Biochemist: What are the two sequences?

Structural biologist: The target is a reverse transcriptase RNase H-like domain-containing protein from Austropuccinia psidii MF-1, possibly just one domain of it: MKKIKYSLTNAPLLLIPDWKLPFKLYIDACDEGLGAALHQVQIVTEKPYEGPICFISRQIKPTGARYGASQMECLCLFWALEKLHYYLDGSMFEVITDFNALKSLLNMNTPNRQMLRWLISIQEYRGNMIIVHKAENIHKNSDGLSR

The starting design is a 94-residue helical minibinder: SELEEIREEFIEVFRRHLRRLVEIFRENPDDPAKAQREVKRAEKEFNRELKRVEKKFNALGGGDPKLLFQIFWKALLEALAEVAEEEREYERRQ

Co-folded model of the target and the binder:
């Protein structure tokens, strides 16, 4: 099933942010683009429910592509932090990632001075950003737009 | 404790690598090809040192991947904060 058509016809219901609760940020990068989903766990009908607040995406042009897979993971994180600043500034949030993604970030596959400066700036979020190892039972999808 | 010693080793590995990267780009402002060659060389050394400390962690009793993940993250943040302060000091002196 094509993800784009499915998303347009079967879009998930978005939660209204509860500004007193922490967010969860999911990032996903591939050869052709960057993606992120912002979630929260809220009490819905007296039970905890994790649902999306918003989704963002960006295509990376194939011509002039300058980044390998590990640099794309770093770029995705920094792009998502900037793009979602409205939600994340002043809020506690978790970044849900796996060990390979974290190792890619830490492995400093930094192609230039600007990416190095960007990596160094991550420490500015240490007061409100928590990195969480994603569960092994993460749902899989046959479309490249989901993780 | 042995776990705290492992964390300190990760911090030192990250700190050394970050400082090396800063130095590479500072020394090669107009030669991106040379900077990239030096970065690749630095990455090989970093990966070697990283694997060495990972083996020490795994030898402590089971190699809990969630604990290793948290140690990596905390060590990285500490190293980044130190290098960020060093960069601010360098800029002030320019």
């Amino acid at each position: 099933m094509k993800k784009i058509k499915y998303s347009l016809t079967n879009a998930p219901l978005l939660l209204i942010p509860d500004w007193k609760l922490p967010f969860k940020l999911y990032i996903d990068a591939c050869d052709e683009g960057l993606g992120a989903a912002l979630h929260q766990v809220q009490i819905v009908t007296e039970k905890p429910y994790e649902g999306p607040i918003c989704f963002i995406s960006r295509q990376i042009k194939p011509t002039g592509a300058r980044y390998g897979a590990s640099q794309m993971e770093c770029l995705c994180l920094f792009w998502a932090l900037e793009k979602l600043h409205y939600y994340l500034d002043g809020s506690m949030f978790e970044v849900i990632t796996d060990f390979n993604a974290l190792k890619s970030l830490l492995n400093m596959n930094t192609p230039n001075r600007q990416m190095l400066r960007w990596l160094i700036s991550i420490q500015e979020y240490r007061g409100n950003m928590i990195i969480v190892h994603k569960a092994e039972n993460i749902h899989k999808n046959s479309d490249g737009l989901s993780r | 404790s042995e776990l705290e010693e492992i964390r300190e080793e990760f911090i030192e590995v990250f700190r050394r690598h970050l400082r090396r990267l800063v130095e590479i780009f500072r020394e090669n402002p107009d030669d991106p090809a040379k900077a990239q060659r030096e970065v690749k060389r630095a990455e090989k050394e970093f990966n070697r040192e990283l694997k060495r400390v990972e083996k020490k962690f795994n030898a402590l009793g089971g190699g809990d991947p969630k604990l290793l993940f948290q140690i990596f993250w905390k060590a990285l943040l500490e190293a980044l904060a130190e290098v960020a302060e060093e960069e601010r000091e360098y800029e002030r002196r320019q």

Biochemist: Where do they meet?

Structural biologist: Three binder helices cover the target's helical residues Phe99 to Asn107 and Arg113 to Arg126, the loop between them, and a strand from Met129 to His133. Residues numbered above 94 are the target's, and lower ones the binder's unless I say otherwise. All structures and effects on binding here are computed, not measured. Each mutant is built on, and compared with, the best design so far, the template.

Biochemist: What about Val22 to Asn, Leu77 to Tyr and Leu80 to Asp?

Structural biologist: Leu80 rests against Leu119, Ile120, Ile122 and Gln123, Leu77 against Arg126, and Val22 grazes Leu116 and Ile120. The predicted loss is large, and no reliable complex emerges. Burying a carboxylate among hydrophobic side chains is the likeliest cause.

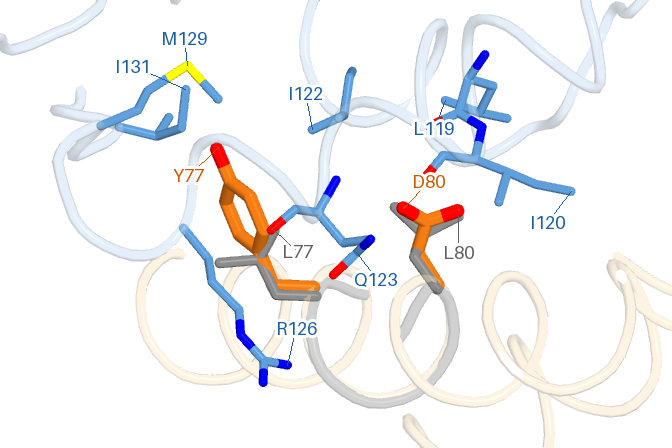
Leu80 to Asp and Leu77 to Tyr overlaid on the template's pose near Leu119, Ile122 and Arg126, with old side chains gray, new ones orange and target residues blue. These views use one predicted model apiece and draw its polar contacts as dashes; the discussion ignores those that don't recur across predictions.

Biochemist: Glu43 to Asn, Trp73 to Met and Ala81 to Tyr?

Structural biologist: Glu43 skims Asn107 to Thr110, Trp73 contacts Leu102, Met129 and Ile131, and Ala81 meets Gln123 and Arg126. Predicted binding is reduced. Asn43 hydrogen-bonds to Asn107's backbone and Tyr81 reaches further, but Met73 loses Met129. Methionine may not fill the space left by the indole.

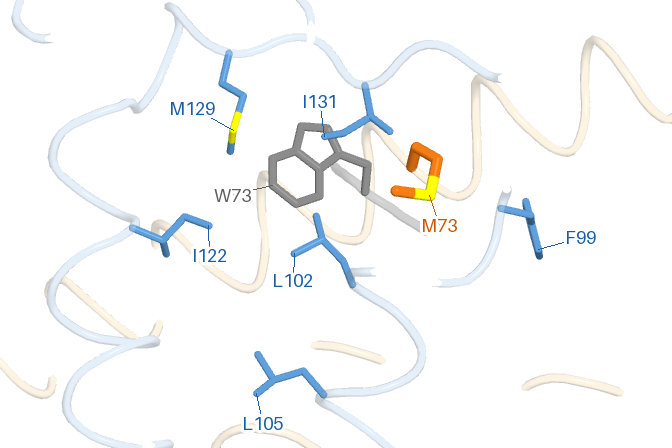
Trp73 to Met beside Leu102, Met129 and Ile131.

Biochemist: Val22 to Ala with Phe25 to Ile?

Structural biologist: Val22 is peripheral, while Phe25, in the first helix, covers Pro111, Asn112, Arg113 and Leu116. This comes out behind in the prediction. Ile25 keeps those neighbours, but the backbone hydrogen bond to Arg113 goes, and Leu21 leaves Leu116. A flat ring may fit here better.

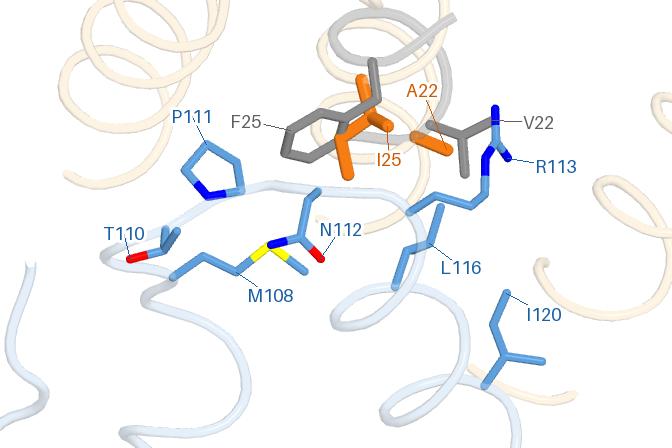
Phe25 to Ile and Val22 to Ala near Pro111, Arg113 and Leu116.

Biochemist: Glu43 to Gln and Lys66 to Phe?

Structural biologist: Glu43, in the second helix, only brushes the target loop, and Lys66, in the third, has no stable contact. The pair gives a large predicted gain and becomes the template. Gln43 hydrogen-bonds to Met108's backbone, and Phe66 lies against His133, Ala135 and Glu136. An amide can donate to a backbone carbonyl as a carboxylate cannot, and the ring adds packing, so either could be responsible.

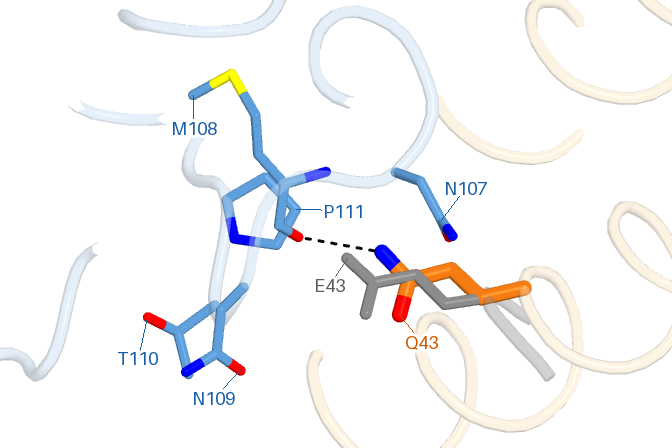
Glu43 to Gln beside Asn107, Met108 and Thr110.

Biochemist: Leu77 to Gln and Ala84 to Gly?

Structural biologist: In the third helix, these touch Arg126 and Gln123 respectively. Predicted binding is sharply reduced. Gln77 hydrogen-bonds to Arg126's backbone, but Gly84 gives up Gln123 and Leu80 loses Ile120. Less nonpolar packing and a helix loosened by glycine could both contribute.

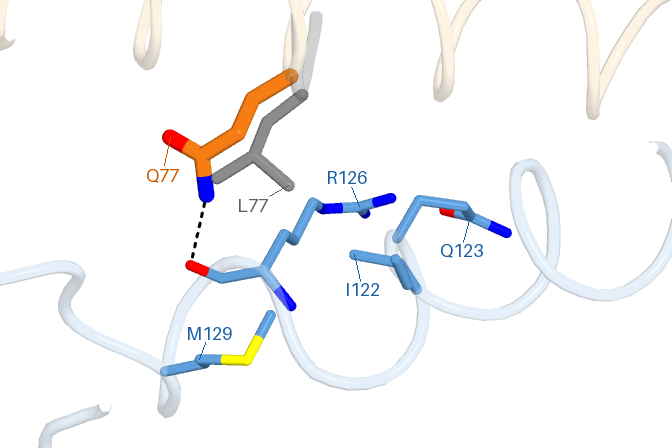
Leu77 to Gln near Ile122, Gln123 and Arg126.

Biochemist: Gln36 to His and Glu78 to Asp?

Structural biologist: Gln36 touches Thr110 and hydrogen-bonds to Pro111's backbone; Glu78 has no lasting contact. The result is a predicted loss, although Asp78 forms a salt bridge with Arg126. His36 makes no such hydrogen bond and scarcely reaches the loop, perhaps lacking glutamine's flexibility.

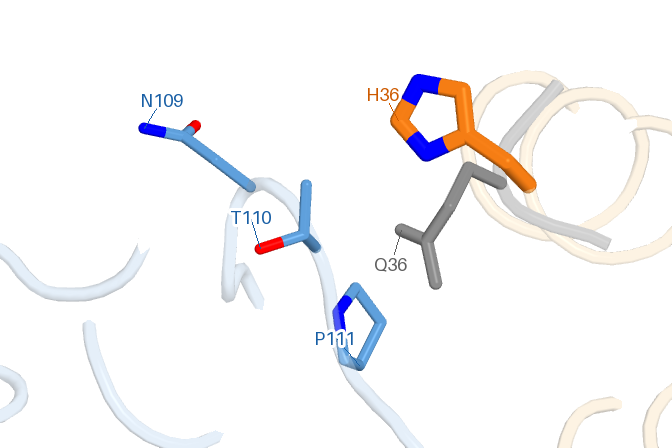
Gln36 to His beside Asn109, Thr110 and Pro111.

Biochemist: Leu68 to Val, Leu80 to Pro and Ala81 to Ser?

Structural biologist: Leu68 touches Phe99, while the other two face the target helix around Gln123. This falls far behind in the prediction, with no dependable pose. Proline probably disrupts the third helix while removing leucine's packing.

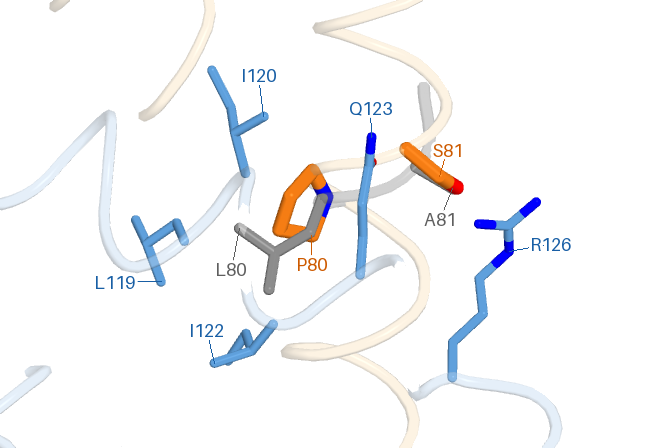
Leu80 to Pro and Ala81 to Ser near Leu119, Gln123 and Arg126.

Biochemist: Leu18 to Glu and Phe25 to Met?

Structural biologist: Leu18 contacts Leu106, and Phe25 covers Pro111 to Arg113 and Leu116. There is a heavy predicted loss, and the binder's placement becomes uncertain. A charge beside Leu106 is plausibly costly, as is losing the ring.

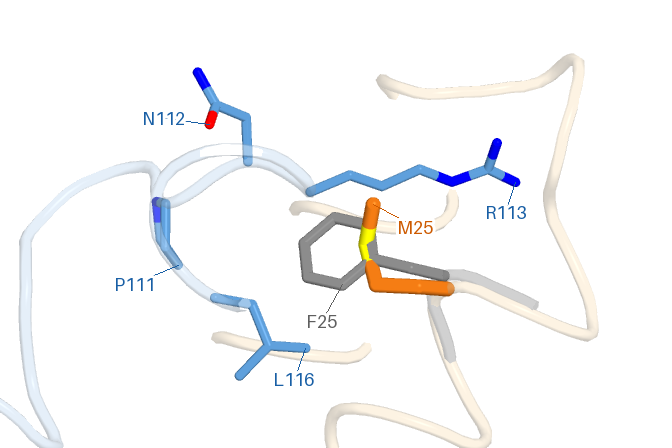
Phe25 to Met overlaid on the template's pose near Pro111, Arg113 and Leu116.

Biochemist: Val22 to Ile, Asn47 to Phe and Phe72 to Trp?

Structural biologist: Val22 touches Leu116, Asn47 hydrogen-bonds to Asn107, and Phe72 contacts Phe99, Leu102 and Lys103. Predicted binding is greatly reduced. Ile22 still touches Leu116, but Phe47 cannot make the hydrogen bond, Trp72 retains only Lys103, and His17 and Leu18 leave Leu106. The larger side chains may crowd the interface.

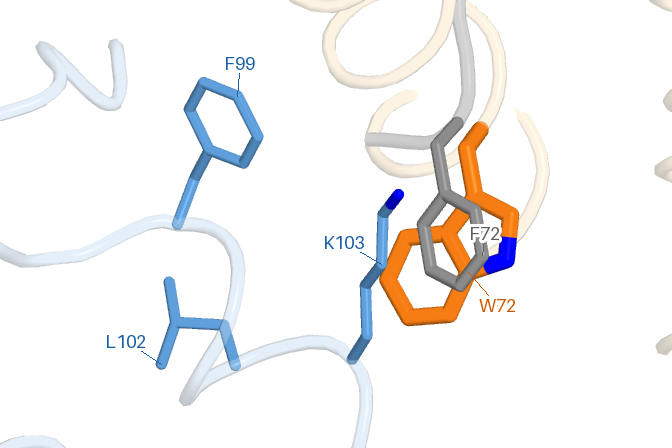
Phe72 to Trp beside Phe99, Leu102 and Lys103.

Biochemist: Leu50 to Lys and Leu77 to Met?

Structural biologist: Leu50, in the second helix, has no consistent contact, and Leu77 touches only Arg126. This comes out ahead in the prediction, and both swaps join the template. Lys50 hydrogen-bonds to Asn107 and Leu106's backbone, while Met77 reaches Ile122, Gln123 and Arg126. Longer, flexible side chains seem to suit one or both positions.

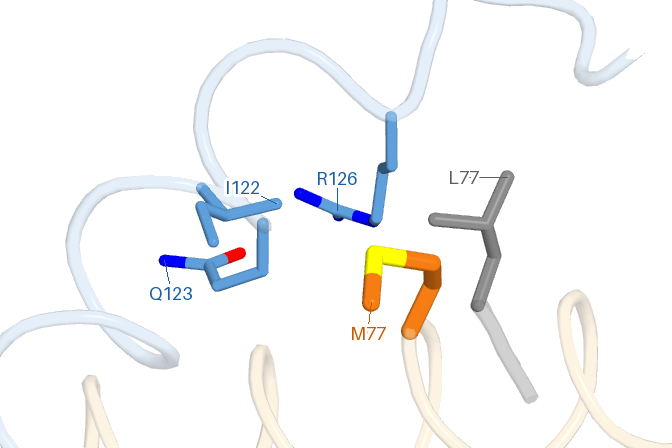
Leu77 to Met beside Ile122, Gln123 and Arg126.

Biochemist: Phe25 to Val, Gln43 to Tyr and Lys50 to Leu?

Structural biologist: Phe25 covers Asn112, Arg113 and Leu116, while Gln43 and Lys50 hydrogen-bond around Leu106 and Asn107. Together the swaps bring a predicted loss. The binder shifts, and although Val25 and Tyr43 still touch the target, all three positions lose their hydrogen bonds, which probably matters.

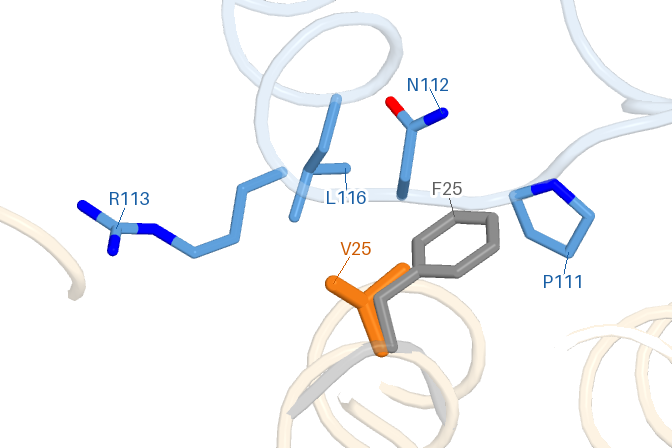
Phe25 to Val near Pro111, Arg113 and Leu116, with the template overlaid on the mutant's pose.

Biochemist: Phe69 to Leu and Glu78 to Pro?

Structural biologist: Phe69 contacts Leu102, Leu106 and Ile131, and Glu78 grazes Arg126. The predicted loss is large. Leu69 touches only Phe99, and Pro78 has no stable contact. A mid-helix proline could distort the binding face even without touching the target.

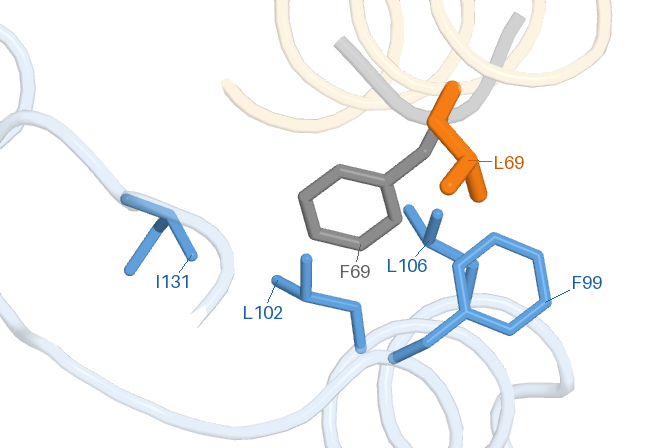
Phe69 to Leu among Phe99, Leu102, Leu106 and Ile131.

Biochemist: His17 to Phe, Phe69 to Leu and Val83 to Ile?

Structural biologist: His17 brushes Met108, Phe69 has the contacts just described, and Val83 has no steady partner. Predicted binding is improved, and the template takes all three. Phe17 settles against Met108 and Pro111, Leu69 contacts Phe99, Leu102, Lys103 and Leu106, and Ile83 stays clear. Gln43 adds backbone hydrogen bonds to Met108 and Thr110. Leu69 can evidently fit, which points to proline as the previous mutant's problem.

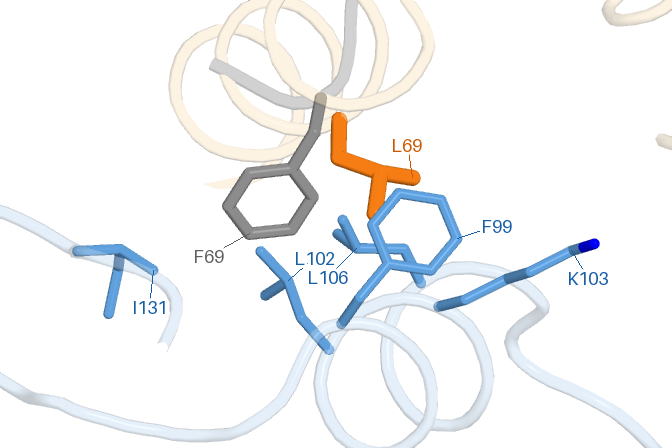
Phe69 to Leu beside Phe99, Leu102, Lys103 and Leu106.

Biochemist: Pro29 to Arg and Pro65 to Val?

Structural biologist: Pro29, in a loop, skims Arg113, and Pro65 touches Phe99. Predicted binding is essentially unchanged, so the template stays. Both replacements keep those contacts, suggesting tolerant edge positions. Gln36's hydrogen bond disappears without evident cost.

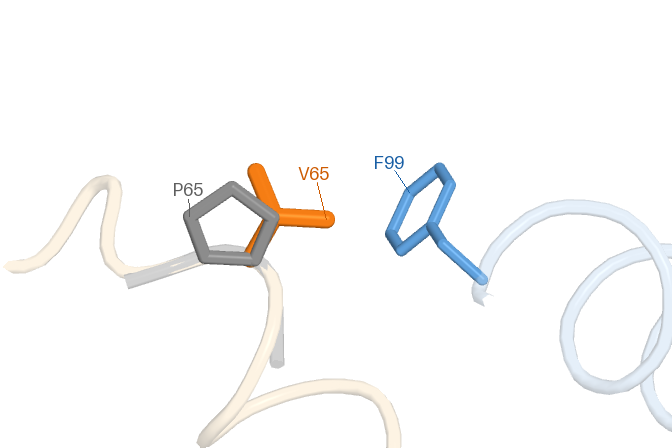
Pro65 to Val beside Phe99.

Biochemist: Phe25 to Arg and Leu80 to Lys?

Structural biologist: Phe25 sits by Arg113 and Leu116, and Leu80 on Leu119 and Gln123. The prediction puts this far behind and yields no trustworthy arrangement. Both swaps bring positive charge to largely nonpolar contacts, and Arg113 might also repel Arg25.

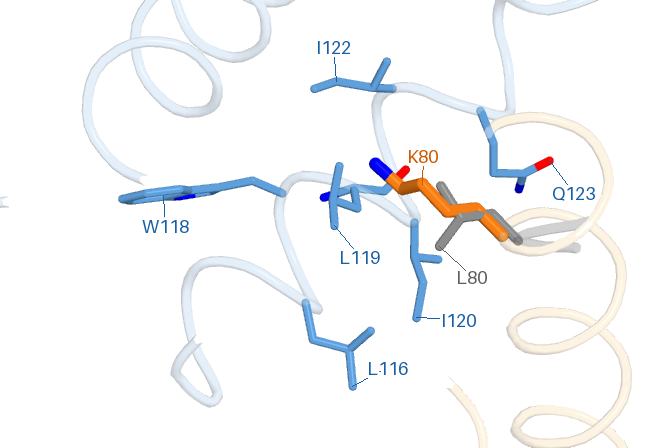
Leu80 to Lys overlaid on the template's pose near Leu119, Ile120 and Gln123.

Biochemist: Phe17 to Leu and Phe25 to Tyr?

Structural biologist: Phe17 touches Met108 and Pro111; Phe25 touches Asn112, Arg113 and Leu116. The prediction is about level, and neither swap is kept. Leu17 retains Met108, while Tyr25 keeps Asn112 and Arg113 and hydrogen-bonds to Pro111's backbone. That fits a preference for an aromatic ring at 25.

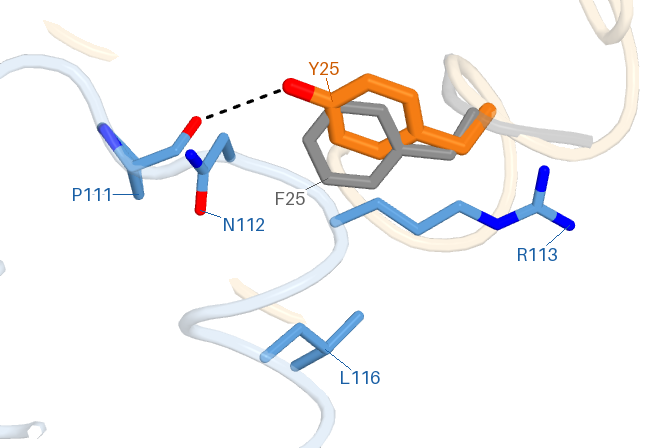
Phe25 to Tyr beside Pro111, Asn112 and Arg113.

Biochemist: Leu69 to Ile and Leu80 to Thr?

Structural biologist: Leu69 sits among Phe99, Leu102, Lys103 and Leu106, and Leu80 against Leu119 and Gln123. Predicted binding is much reduced. Ile69 loses Lys103, yet Thr80 keeps its neighbours and adds Ile120, so contacts hardly explain the drop. Both replacements are beta-branched and may suit the helix less well.

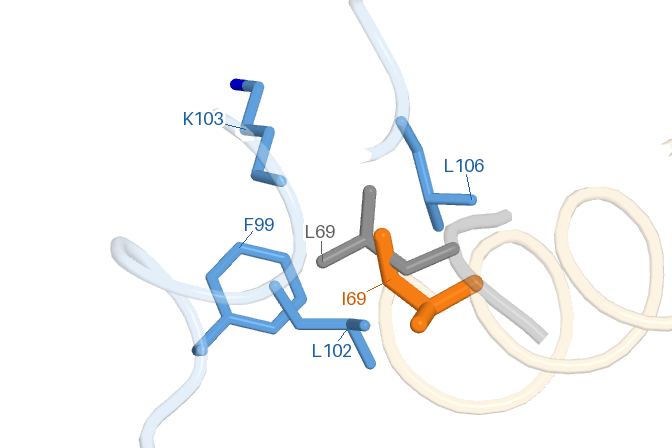
Leu69 to Ile among Phe99, Leu102, Lys103 and Leu106.

Biochemist: Phe17 to His and Glu78 to Asp?

Structural biologist: Phe17 lies on Met108 and Pro111, while Glu78 has no steady contact. There is no appreciable predicted change, and the template stands. His17 loses those contacts, Gln43 loses two hydrogen bonds, and Asp78 just grazes Arg126. So Phe17 seems dispensable, and Asp78's apparent harmlessness points toward His36 in the earlier loss.

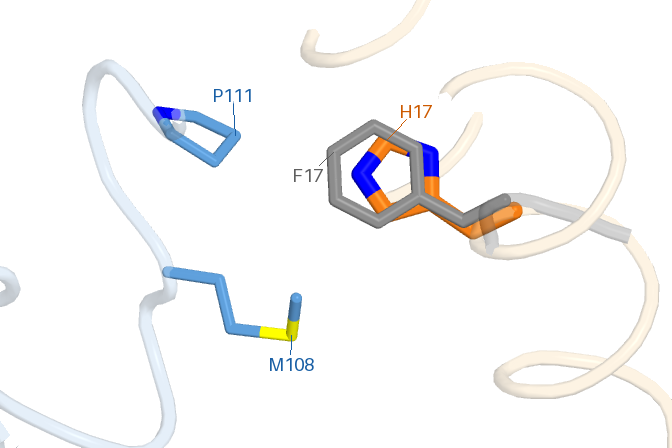
Phe17 to His near Met108 and Pro111.

Biochemist: Which design is best overall?

Structural biologist: The one carrying His17 to Phe, Glu43 to Gln, Leu50 to Lys, Lys66 to Phe, Phe69 to Leu, Leu77 to Met and Val83 to Ile. It has a confidently modelled interface and a large predicted gain over the start: SELEEIREEFIEVFRRFLRRLVEIFRENPDDPAKAQREVKRAQKEFNREKKRVEKKFNALGGGDPFLLLQIFWKALMEALAEIAEEEREYERRQ

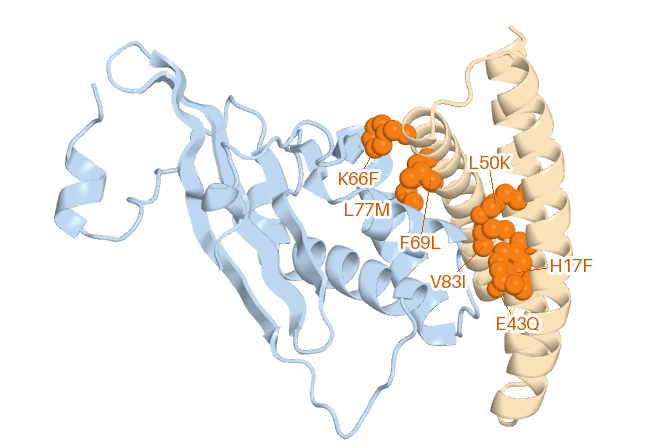
The final complex, with the target pale blue, the binder pale orange and side chains that differ from the start as orange spheres.

Biochemist: What does this target want from a binder?

Structural biologist: No swap was tested alone, so individual roles are inferences. The predictions favor a hydrophobic face on the third helix. Leu69 and Phe72 cover the region around Leu106, and Trp73 spans Leu105, Leu106, Ile122, Met129, Ile131 and the target's own Leu77. The binder's Met77 and Leu80 line the helix from Leu119 to Arg126, and Phe66 extends onto Val132 and His133.

Around the target loop, they favor an aromatic ring at 25 against Arg113, and flexible hydrogen-bond donors, Gln36, Gln43 and Lys50, reaching the backbone from Leu106 to Pro111. Positions 17, 29 and 65 look tolerant.

They disfavor charge at 18 or 25, extra bulk at 47 and 72 together, and proline or glycine in the latter part of the third helix. Above all, they favor keeping Leu80: every mutant replacing it shows a large predicted loss.